An antibody Fv against ribosomal protein bS18

A helical glutamate sat at the heart of this site, hydrogen-bonded to a serine and a tyrosine of the antibody, with a leucine resting against it. It belonged to our target, the bacterial small ribosomal subunit protein bS18. However plausible they sound, all the structures and binding effects here were computed, not measured.

The target sequence: MKRIISKKSNRIFKPKPCFFHVEKIKYIDYKDVELVSKYINNHGKILSSKITGNCAKHQRLISNVIKRARIMALIPFISERIRK

The starting antibody: VH: EVQLLESGGGLVQPGGSLRLSCAASGFTSKYDLESWVRQAPGKGLEWVSSILLSTGATYYADSVKGRFTISRDNSKNTLYLQMNSLRAEDTAVYYCARTNPLPYVPDPSSYVWGQGTTVTVSS VL: QAVLTQPASLSASPGASASLTCTLRSGISVGLRSIYWYQQKPGSPPQYLLRYLSEARKQQGSGVPSRFSGSKDASANAGILLISGLQSEDEADYYCMILKNNILVFGGGTKLTVL

Structure prediction before any mutation:
């Protein structure tokens, strides 16, 4: 997603609170494939923070969790063919 | 079209053993989760065991841990459930089923159930 | 507390709509989980109906009529199966399921009667 904020520089940015803060989620188990996979697109790419709405802390958390899940063969790498 | 076919059910005495098989035909995704789910007479669905095909990781319900072993022969595309130390409460129809945990739309054939095989444990 | 709670029974008239709920236990957010729905008729194996994570990430089972649809009620922490235009053949047991740590967790099932 190219932007959440208006093109006009004088508009106030009002992002929604991060889902992890709202739900008070501190940890994500990389082995919980469906949960982790909420944050990848149909090609296996990690969704950007602009799309997920995650704060910087939780975006780093989920990115690291996804990378571990890929290494452990729980979810595919981007280059793998995934049936649509 | 993917089809799953269970076999190996029967009548067995308490303490006995059975091995269930689930032969799959058609496409199999390496990210599929294959499961055994049972249903006692007049009761709901109870998850028993699963194997994640990509890693070979296995999972068991507390009620069967140490007694049941899930395994898969990938060359035969066949899922197994070795059931030892059987008890009366293991009496059920046993289904094999597939799920794919990925969040996008995988092949819909990854969400099928077999017809079931009946296990009866009684004296 | 059960992980997934479904009402034991529901009745509705032919042609009406039925709304079947699947409530997740406190501590498990419906917003994080795909809700899988299965139909089971007497003497038959369960059949996959659909799964619903969001409008962008949902899937209808093969051959399942579009009158079956999924949604969520976040305030109730629940998944919903809506069956519109009820037909007598829709009389069945309906189970919800979630994947949690690669474990299948089923609800107790709802018996839908079409009167």
């Amino acid at each position: 997603m190219k932007r959440i904020i208006s093109k006009k520089s004088n508009r106030i940015f009002k992002p929604k609170p991060c889902f992890f803060h709202v739900e008070k989620i501190k940890y994500i188990d990389y082995k919980d494939v469906e949960l982790v996979s909420k944050y990848i697109n149909n090609h296996g790419k990690i969704l950007s923070s602009k799309i997920t709405g995650n704060c910087a802390k939780h975006q780093r958390l989920i990115s690291n969790v996804i990378k571990r899940a890929r290494i452990m063969a729980l979810i595919p790498f981007i280059s793998e063919r995934i049936r649509k | 079209e993917v089809q799953l076919l269970e076999s190996g059910g029967g009548l067995v005495q308490p303490g006995g053993s059975l091995r269930l098989s689930c032969a799959a035909s058609g496409f199999t995704s390496k990210y599929d989760l294959e499961s055994w789910v049972r249903q006692a007479p007049g009761k709901g669905l109870e998850w028993v065991s699963s194997i994640l095909l990509s890693t070979g990781a296995t999972y068991y319900a507390d009620s069967v841990k140490g007694r049941f072993t899930i395994s898969r022969d990938n060359s035969k595309n066949t899922l197994y459930l070795q059931m030892n130390s059987l008890r009366a409460e293991d009496t059920a129809v046993y289904y094999c089923a597939r799920t794919n945990p990925l969040p996008y739309v995988p092949d819909p054939s990854s969400y099928v159930w077999g017809q079931g095989t009946t296990v009866t444990v009684s004296s | 507390q059960a992980v997934l709670t479904q009402p034991a029974s529901l009745s509705a008239s032919p042609g009406a709509s039925a709304s079947l709920t699947c409530t997740l236990r406190s501590g498990i957010s419906v917003g994080l989980r795909s809700i899988y729905w299965y139909q089971q008729k007497p003497g038959s194996p369960p059949q996959y109906l659909l799964r619903y994570l969001s409008e962008a990430r949902k899937q209808q089972g093969s051959g399942v009529p579009s009158r079956f649809s999924g949604s969520k009620d976040a305030s109730a922490n629940a998944g919903i199966l809506l069956i519109s235009g009820l037909q007598s053949e829709d009389e069945a047991d309906y189970y919800c399921m979630i994947l949690k740590n690669n474990i299948l967790v089923f609800g107790g099932g709802t018996k839908l009667t079409v009167l």

Numbering ran sequentially along each chain, with no antibody scheme, and each mutant was built on the running best.

It seemed that light-chain S34E+N101Q, placed in the starting design, was unfavorable to predicted binding. Ser34 had hydrogen-bonded to that glutamate, target Glu34, while Asn101 had held target Asp32 through a backbone bond. The mutant could not be placed reliably. Repulsion between glutamates was a plausible cause, though neither substitution was tested alone.

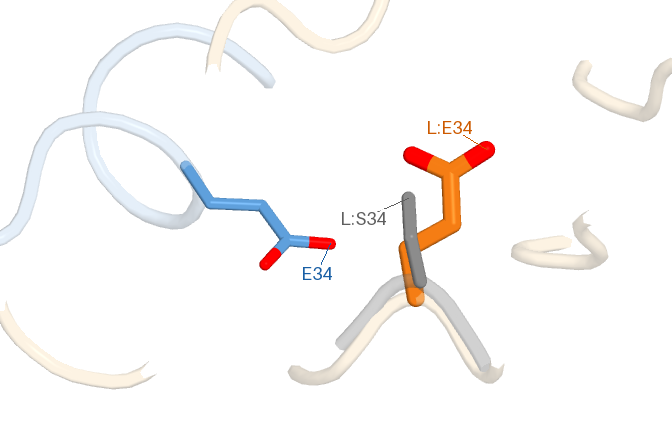
Light-chain S34E beside target Glu34, with the old side chain gray, the new one orange and the target blue. Only one of the repeated predictions is pictured each time, with dashes for its possible hydrogen bonds; the discussion ignores those that don't recur across predictions.

With heavy-chain P101H + light-chain R57V swapped in, the antibody ended up a weaker predicted binder. Pro101 had rested on target Val33, and Arg57 had hydrogen-bonded to the target backbone at Ser37, Lys38 and Ile40. No dependable structure emerged, but a valine side chain could not have supplied those bonds.

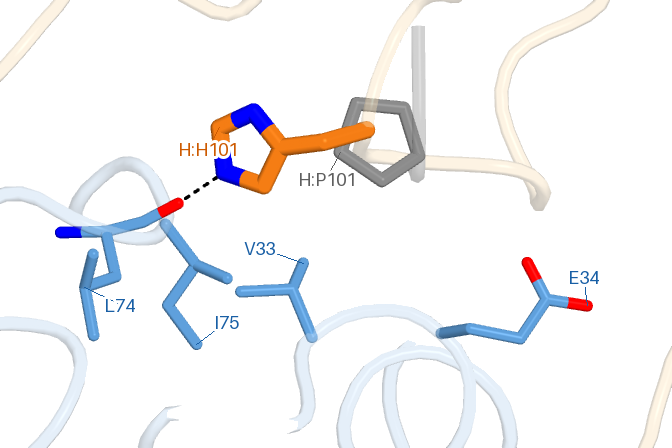
Heavy-chain P101H with target Val33, Glu34, Leu74 and Ile75.

The modelled interaction of the heavy-chain F27Y + light-chain R57K mutant kept about the strength of the running best. Tyrosine preserved the packing on target Arg83 and added a bond to its backbone, while lysine reached the backbone of target Lys38 and Ile40 but missed Ser37. Gain and loss may have cancelled, and neither substitution was kept.

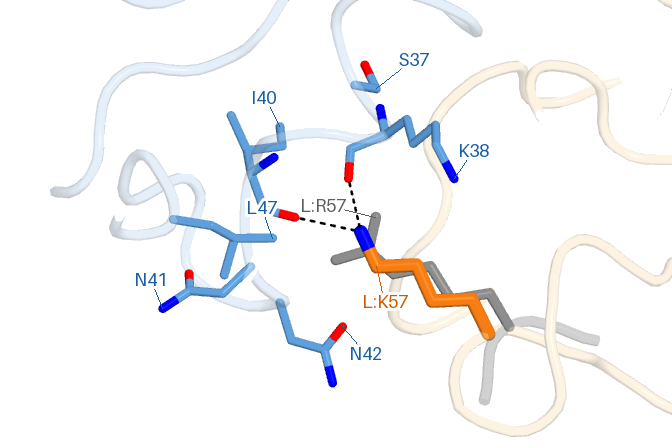
Light-chain R57K with target Ser37, Lys38, Ile40 and Asn42.

Heavy-chain Y31S+Y104D left the antibody a weaker binder in the prediction. Tyr31 had covered target Leu74, Ile75 and Pro76 and bonded to Glu80, while Tyr104 had lain against target Ile40, Asn42 and Ile82. The new arrangement was uncertain, but small polar side chains presumably covered these largely hydrophobic surfaces poorly.

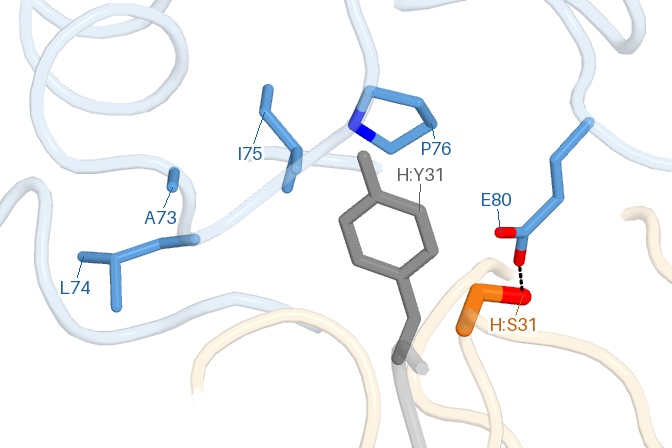
Heavy-chain Y31S with target Leu74, Ile75, Pro76 and Glu80.

Heavy-chain F27Q + light-chain N101H, placed in the running best, seemed inconsequential for computed binding. Glutamine let go of target Arg83, while histidine still packed against and hydrogen-bonded to target Asp32. Light-chain Ser34 also lost its bonds to target Glu34, so the contacts did not explain the tie. The starting design stayed.

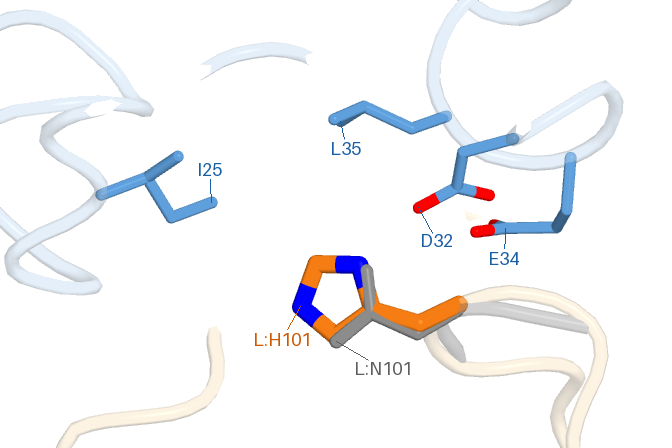
Light-chain N101H near target Asp32 and Glu34, with the old binder laid onto the new pose.

Once light-chain S29N was swapped in, the antibody ended up a stronger predicted binder. Serine had only grazed target Phe19 and Glu23, whereas asparagine packed against Glu23 and hydrogen-bonded to it, probably thanks to its longer reach. The heavy chain gained packing too, although light-chain Ser34 lost its backbone bond to target Glu34. This became the running best.

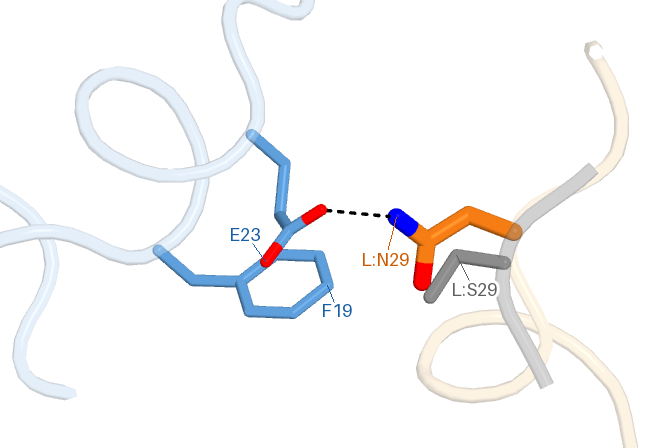
Light-chain S29N with target Phe19 and Glu23.

The interaction made by the light-chain N29S+S34F mutant lost a great deal of predicted strength against the running best. It gave up the side chains that had bonded to target Glu23 and Glu34, and no clear binding mode remained. Beyond undoing the previous gain, it may have crowded Glu34 with a nonpolar ring.

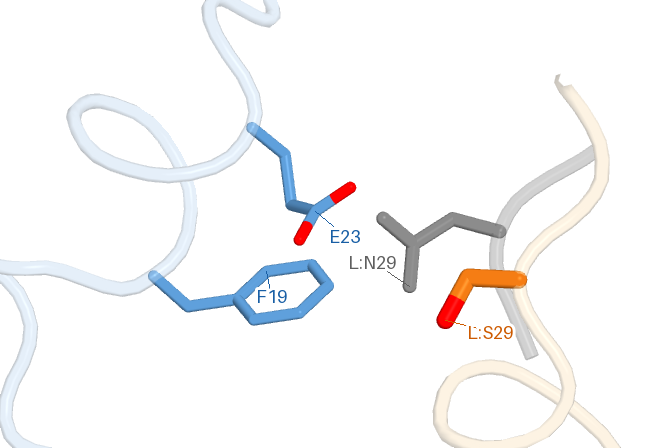
Light-chain N29S with target Phe19 and Glu23.

Light-chain S34Y+R57L left the antibody a far weaker predicted binder, with no trustworthy placement. Tyrosine was perhaps too large to bond to target Glu34 as serine had, and leucine could not replace arginine's bonds to the target backbone. Either could have dominated.

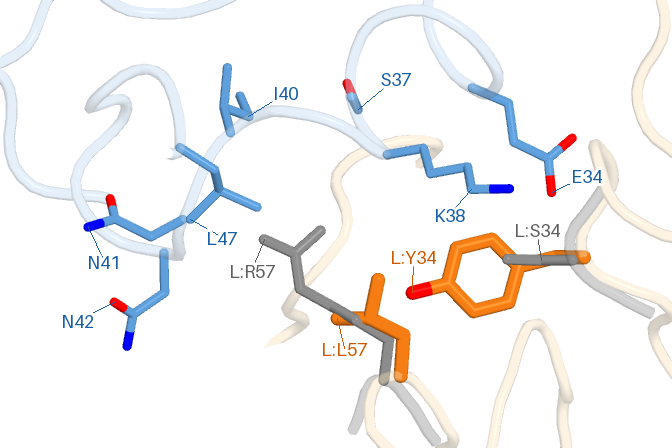
Light-chain S34Y+R57L with target Glu34, Ser37, Lys38 and Ile40.

It seemed that light-chain L32R+R57K was strongly unfavorable to modelled binding. Leu32 had nestled among target Phe19, Ile25, Leu35 and Lys38. The new contacts were unresolved, but lysine had earlier stood in for Arg57 along the target backbone, so suspicion fell on the charge introduced into that mostly greasy patch.

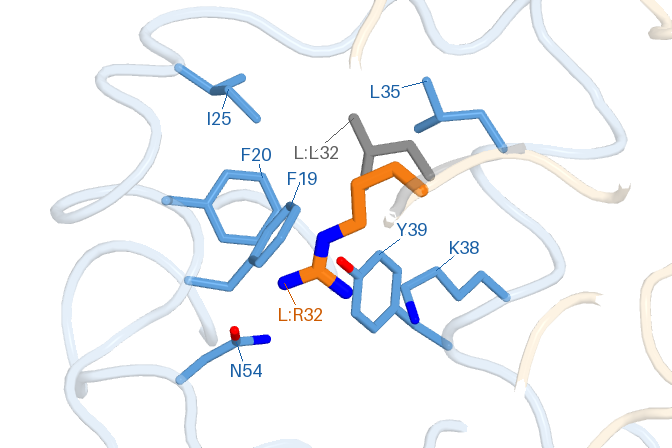
Light-chain L32R, laid onto the earlier design's pose, with target Phe19, Ile25, Leu35 and Lys38.

With light-chain R57Y swapped in alone, the antibody ended up a far weaker predicted binder. Here the loss belonged to one position. Although the complex was poorly defined, a rigid ring probably could not follow the backbone of target Ser37, Lys38 and Ile40 as flexible, positively charged arginine had.

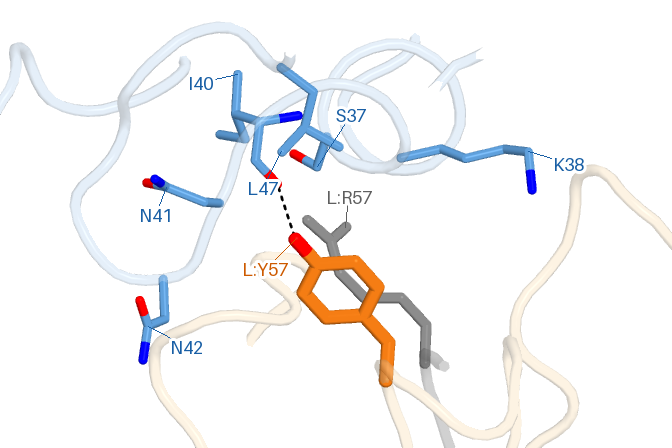
Light-chain R57Y with target Ser37, Lys38, Ile40 and Asn42.

The computed interaction of the light-chain R57L mutant lost strength against the running best, though less than with tyrosine. Again no placement was convincing. Leucine offered no side-chain donor for those same backbone bonds, but its smaller size may have been easier to accommodate.

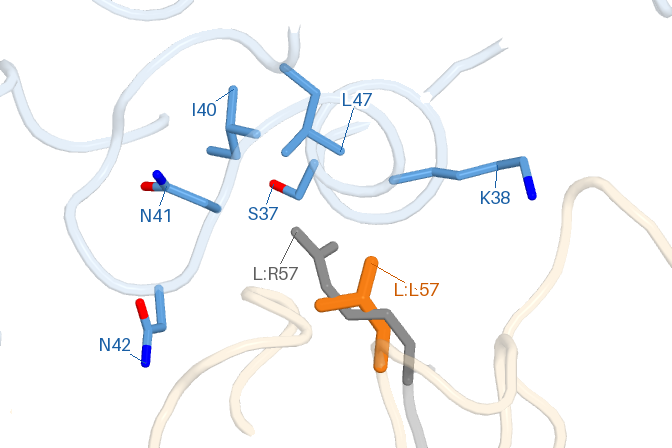
Light-chain R57L with target Ser37, Lys38, Ile40 and Asn42.

Heavy-chain Y104L+S110T left the antibody about as good a predicted binder. Tyr104 had been touching target Ser37, Ile40, Asn41 and Asn42, and leucine settled against Asn42, Pro76 and Ile82, apparently a fair exchange of packing. Neither residue at heavy-chain position 110 made a lasting contact. The pair was not carried forward.

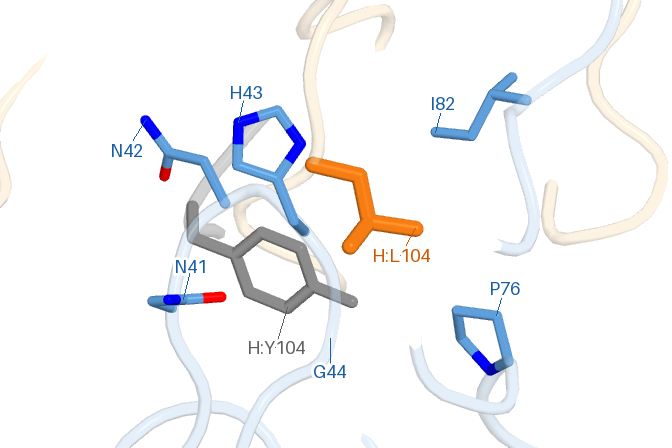
Heavy-chain Y104L near target Asn42, Pro76 and Ile82, with the old binder laid onto the new pose.

Light-chain L32Y+L53V, placed in the running best, seemed favorable to predicted binding. Tyrosine kept target Leu35, trading leucine's other contacts for packing on target Glu34 and a hydrogen bond to Asp32. Valine lost Leu53's contact with target Lys38. Elsewhere, light-chain Arg57 gained a bond to target Asn42, while light-chain Arg33 lost its salt bridge to target Asp32. Neither substitution could claim the credit alone, and both entered the running best.

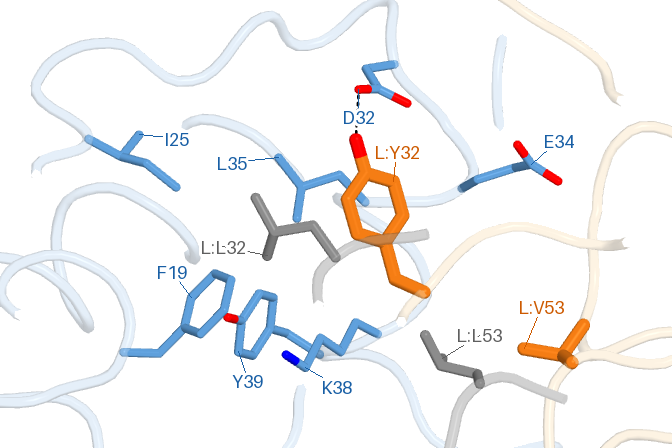
Light-chain L32Y+L53V with target Phe19, Asp32, Glu34, Leu35 and Lys38.

Swapping in light-chain Y32L+R57F produced a far weaker predicted binder, without a settled structure. It removed the groups that had bonded to target Asp32, to Asn42 and to the backbone of Ser37 and Ile40. Since leucine had served at light-chain position 32 before, phenylalanine was the likelier cause.

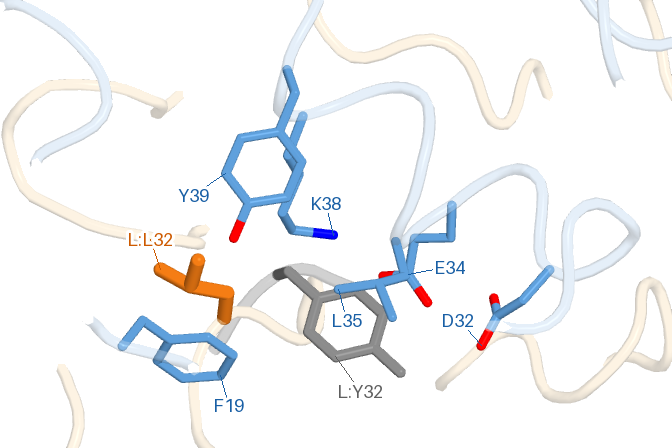
Light-chain Y32L with target Phe19, Asp32, Glu34 and Leu35.

The interaction made by the light-chain R33L+R57W mutant lost much of its modelled strength. Arg33 had by then formed a salt bridge with target Glu34, and Arg57 had still held the target backbone. The new geometry was unclear. The loss fitted the other aromatic replacements of Arg57, though the missing salt bridge may have contributed.

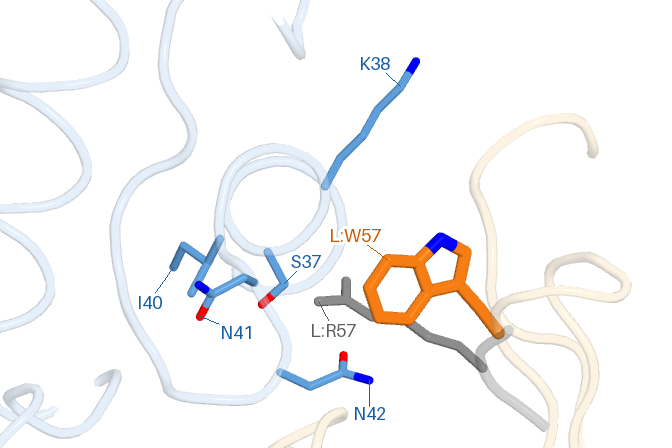
Light-chain R57W, laid onto the earlier design's pose, with target Ser37, Lys38, Ile40 and Asn42.

Heavy-chain P106G + light-chain Y32R left the antibody a far weaker predicted binder, with no reliable fit. Tyr32 had bonded to target Asp32 and leaned on Glu34 and Leu35, whereas Pro106 had no consistent target contact. Arginine may again have suited this spot poorly, or glycine may have loosened the third heavy-chain loop.

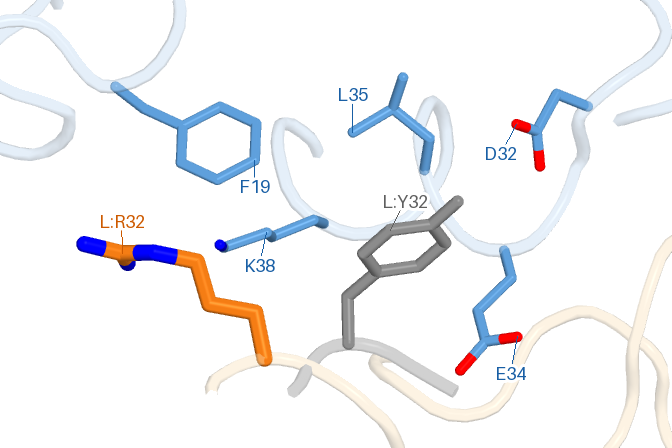
Light-chain Y32R with target Phe19, Asp32, Glu34, Leu35 and Lys38.

It seemed that heavy-chain P103V + light-chain Y32L was favorable to computed binding. Proline had touched only target Ser37, while valine packed against Glu34, Ser37 and Lys38 and made a backbone hydrogen bond to Ser37, perhaps because it had the amide hydrogen that proline lacked. Leucine gave up the bond to target Asp32 and regained Phe19 and Ile25. Both substitutions were kept, their separate shares unknown.

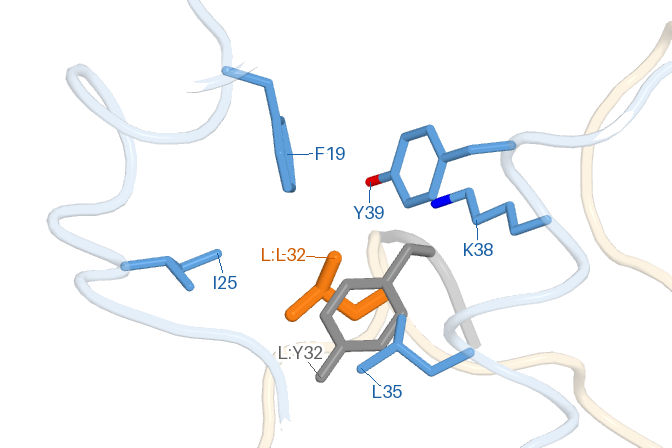
Light-chain Y32L near target Phe19, Ile25 and Leu35, with the old binder laid onto the new pose.

That mutant was the best overall, predicted to bind far better than the start. It carried heavy-chain P103V and light-chain S29N+L53V, and in its confidently modelled interface light-chain Val53 touched target Lys38.

Its sequence: VH: EVQLLESGGGLVQPGGSLRLSCAASGFTSKYDLESWVRQAPGKGLEWVSSILLSTGATYYADSVKGRFTISRDNSKNTLYLQMNSLRAEDTAVYYCARTNPLVYVPDPSSYVWGQGTTVTVSS VL: QAVLTQPASLSASPGASASLTCTLRSGINVGLRSIYWYQQKPGSPPQYLLRYVSEARKQQGSGVPSRFSGSKDASANAGILLISGLQSEDEADYYCMILKNNILVFGGGTKLTVL

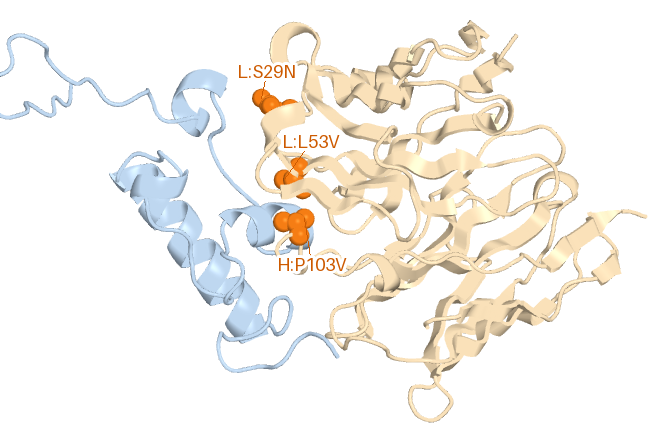
The whole final complex, with the target pale blue, the binder pale orange and side chains differing from the start as orange spheres.

So what did this target want? On the light chain, the predictions favored a long, positive hydrogen-bond donor at position 57, facing the target backbone at Lys38 and Ile40. Arginine served, and lysine was tolerated in one pairing. They also favored Asn29 for target Glu23, a small hydroxyl at position 34 for target Glu34, and leucine or tyrosine at position 32 against target Leu35.

On the heavy chain, the favored designs had Tyr31 over target Leu74 to Pro76 and tyrosine or leucine for packing at position 104, and the best added Val103 against the target helix around Ser37. The predictions argued most directly against hydrophobic or aromatic replacements for light-chain Arg57. Less certainly, because the substitutions came in pairs, they disfavored arginine at light-chain position 32, acidic or bulky residues at light-chain position 34, and small polar replacements for heavy-chain Tyr31 and Tyr104.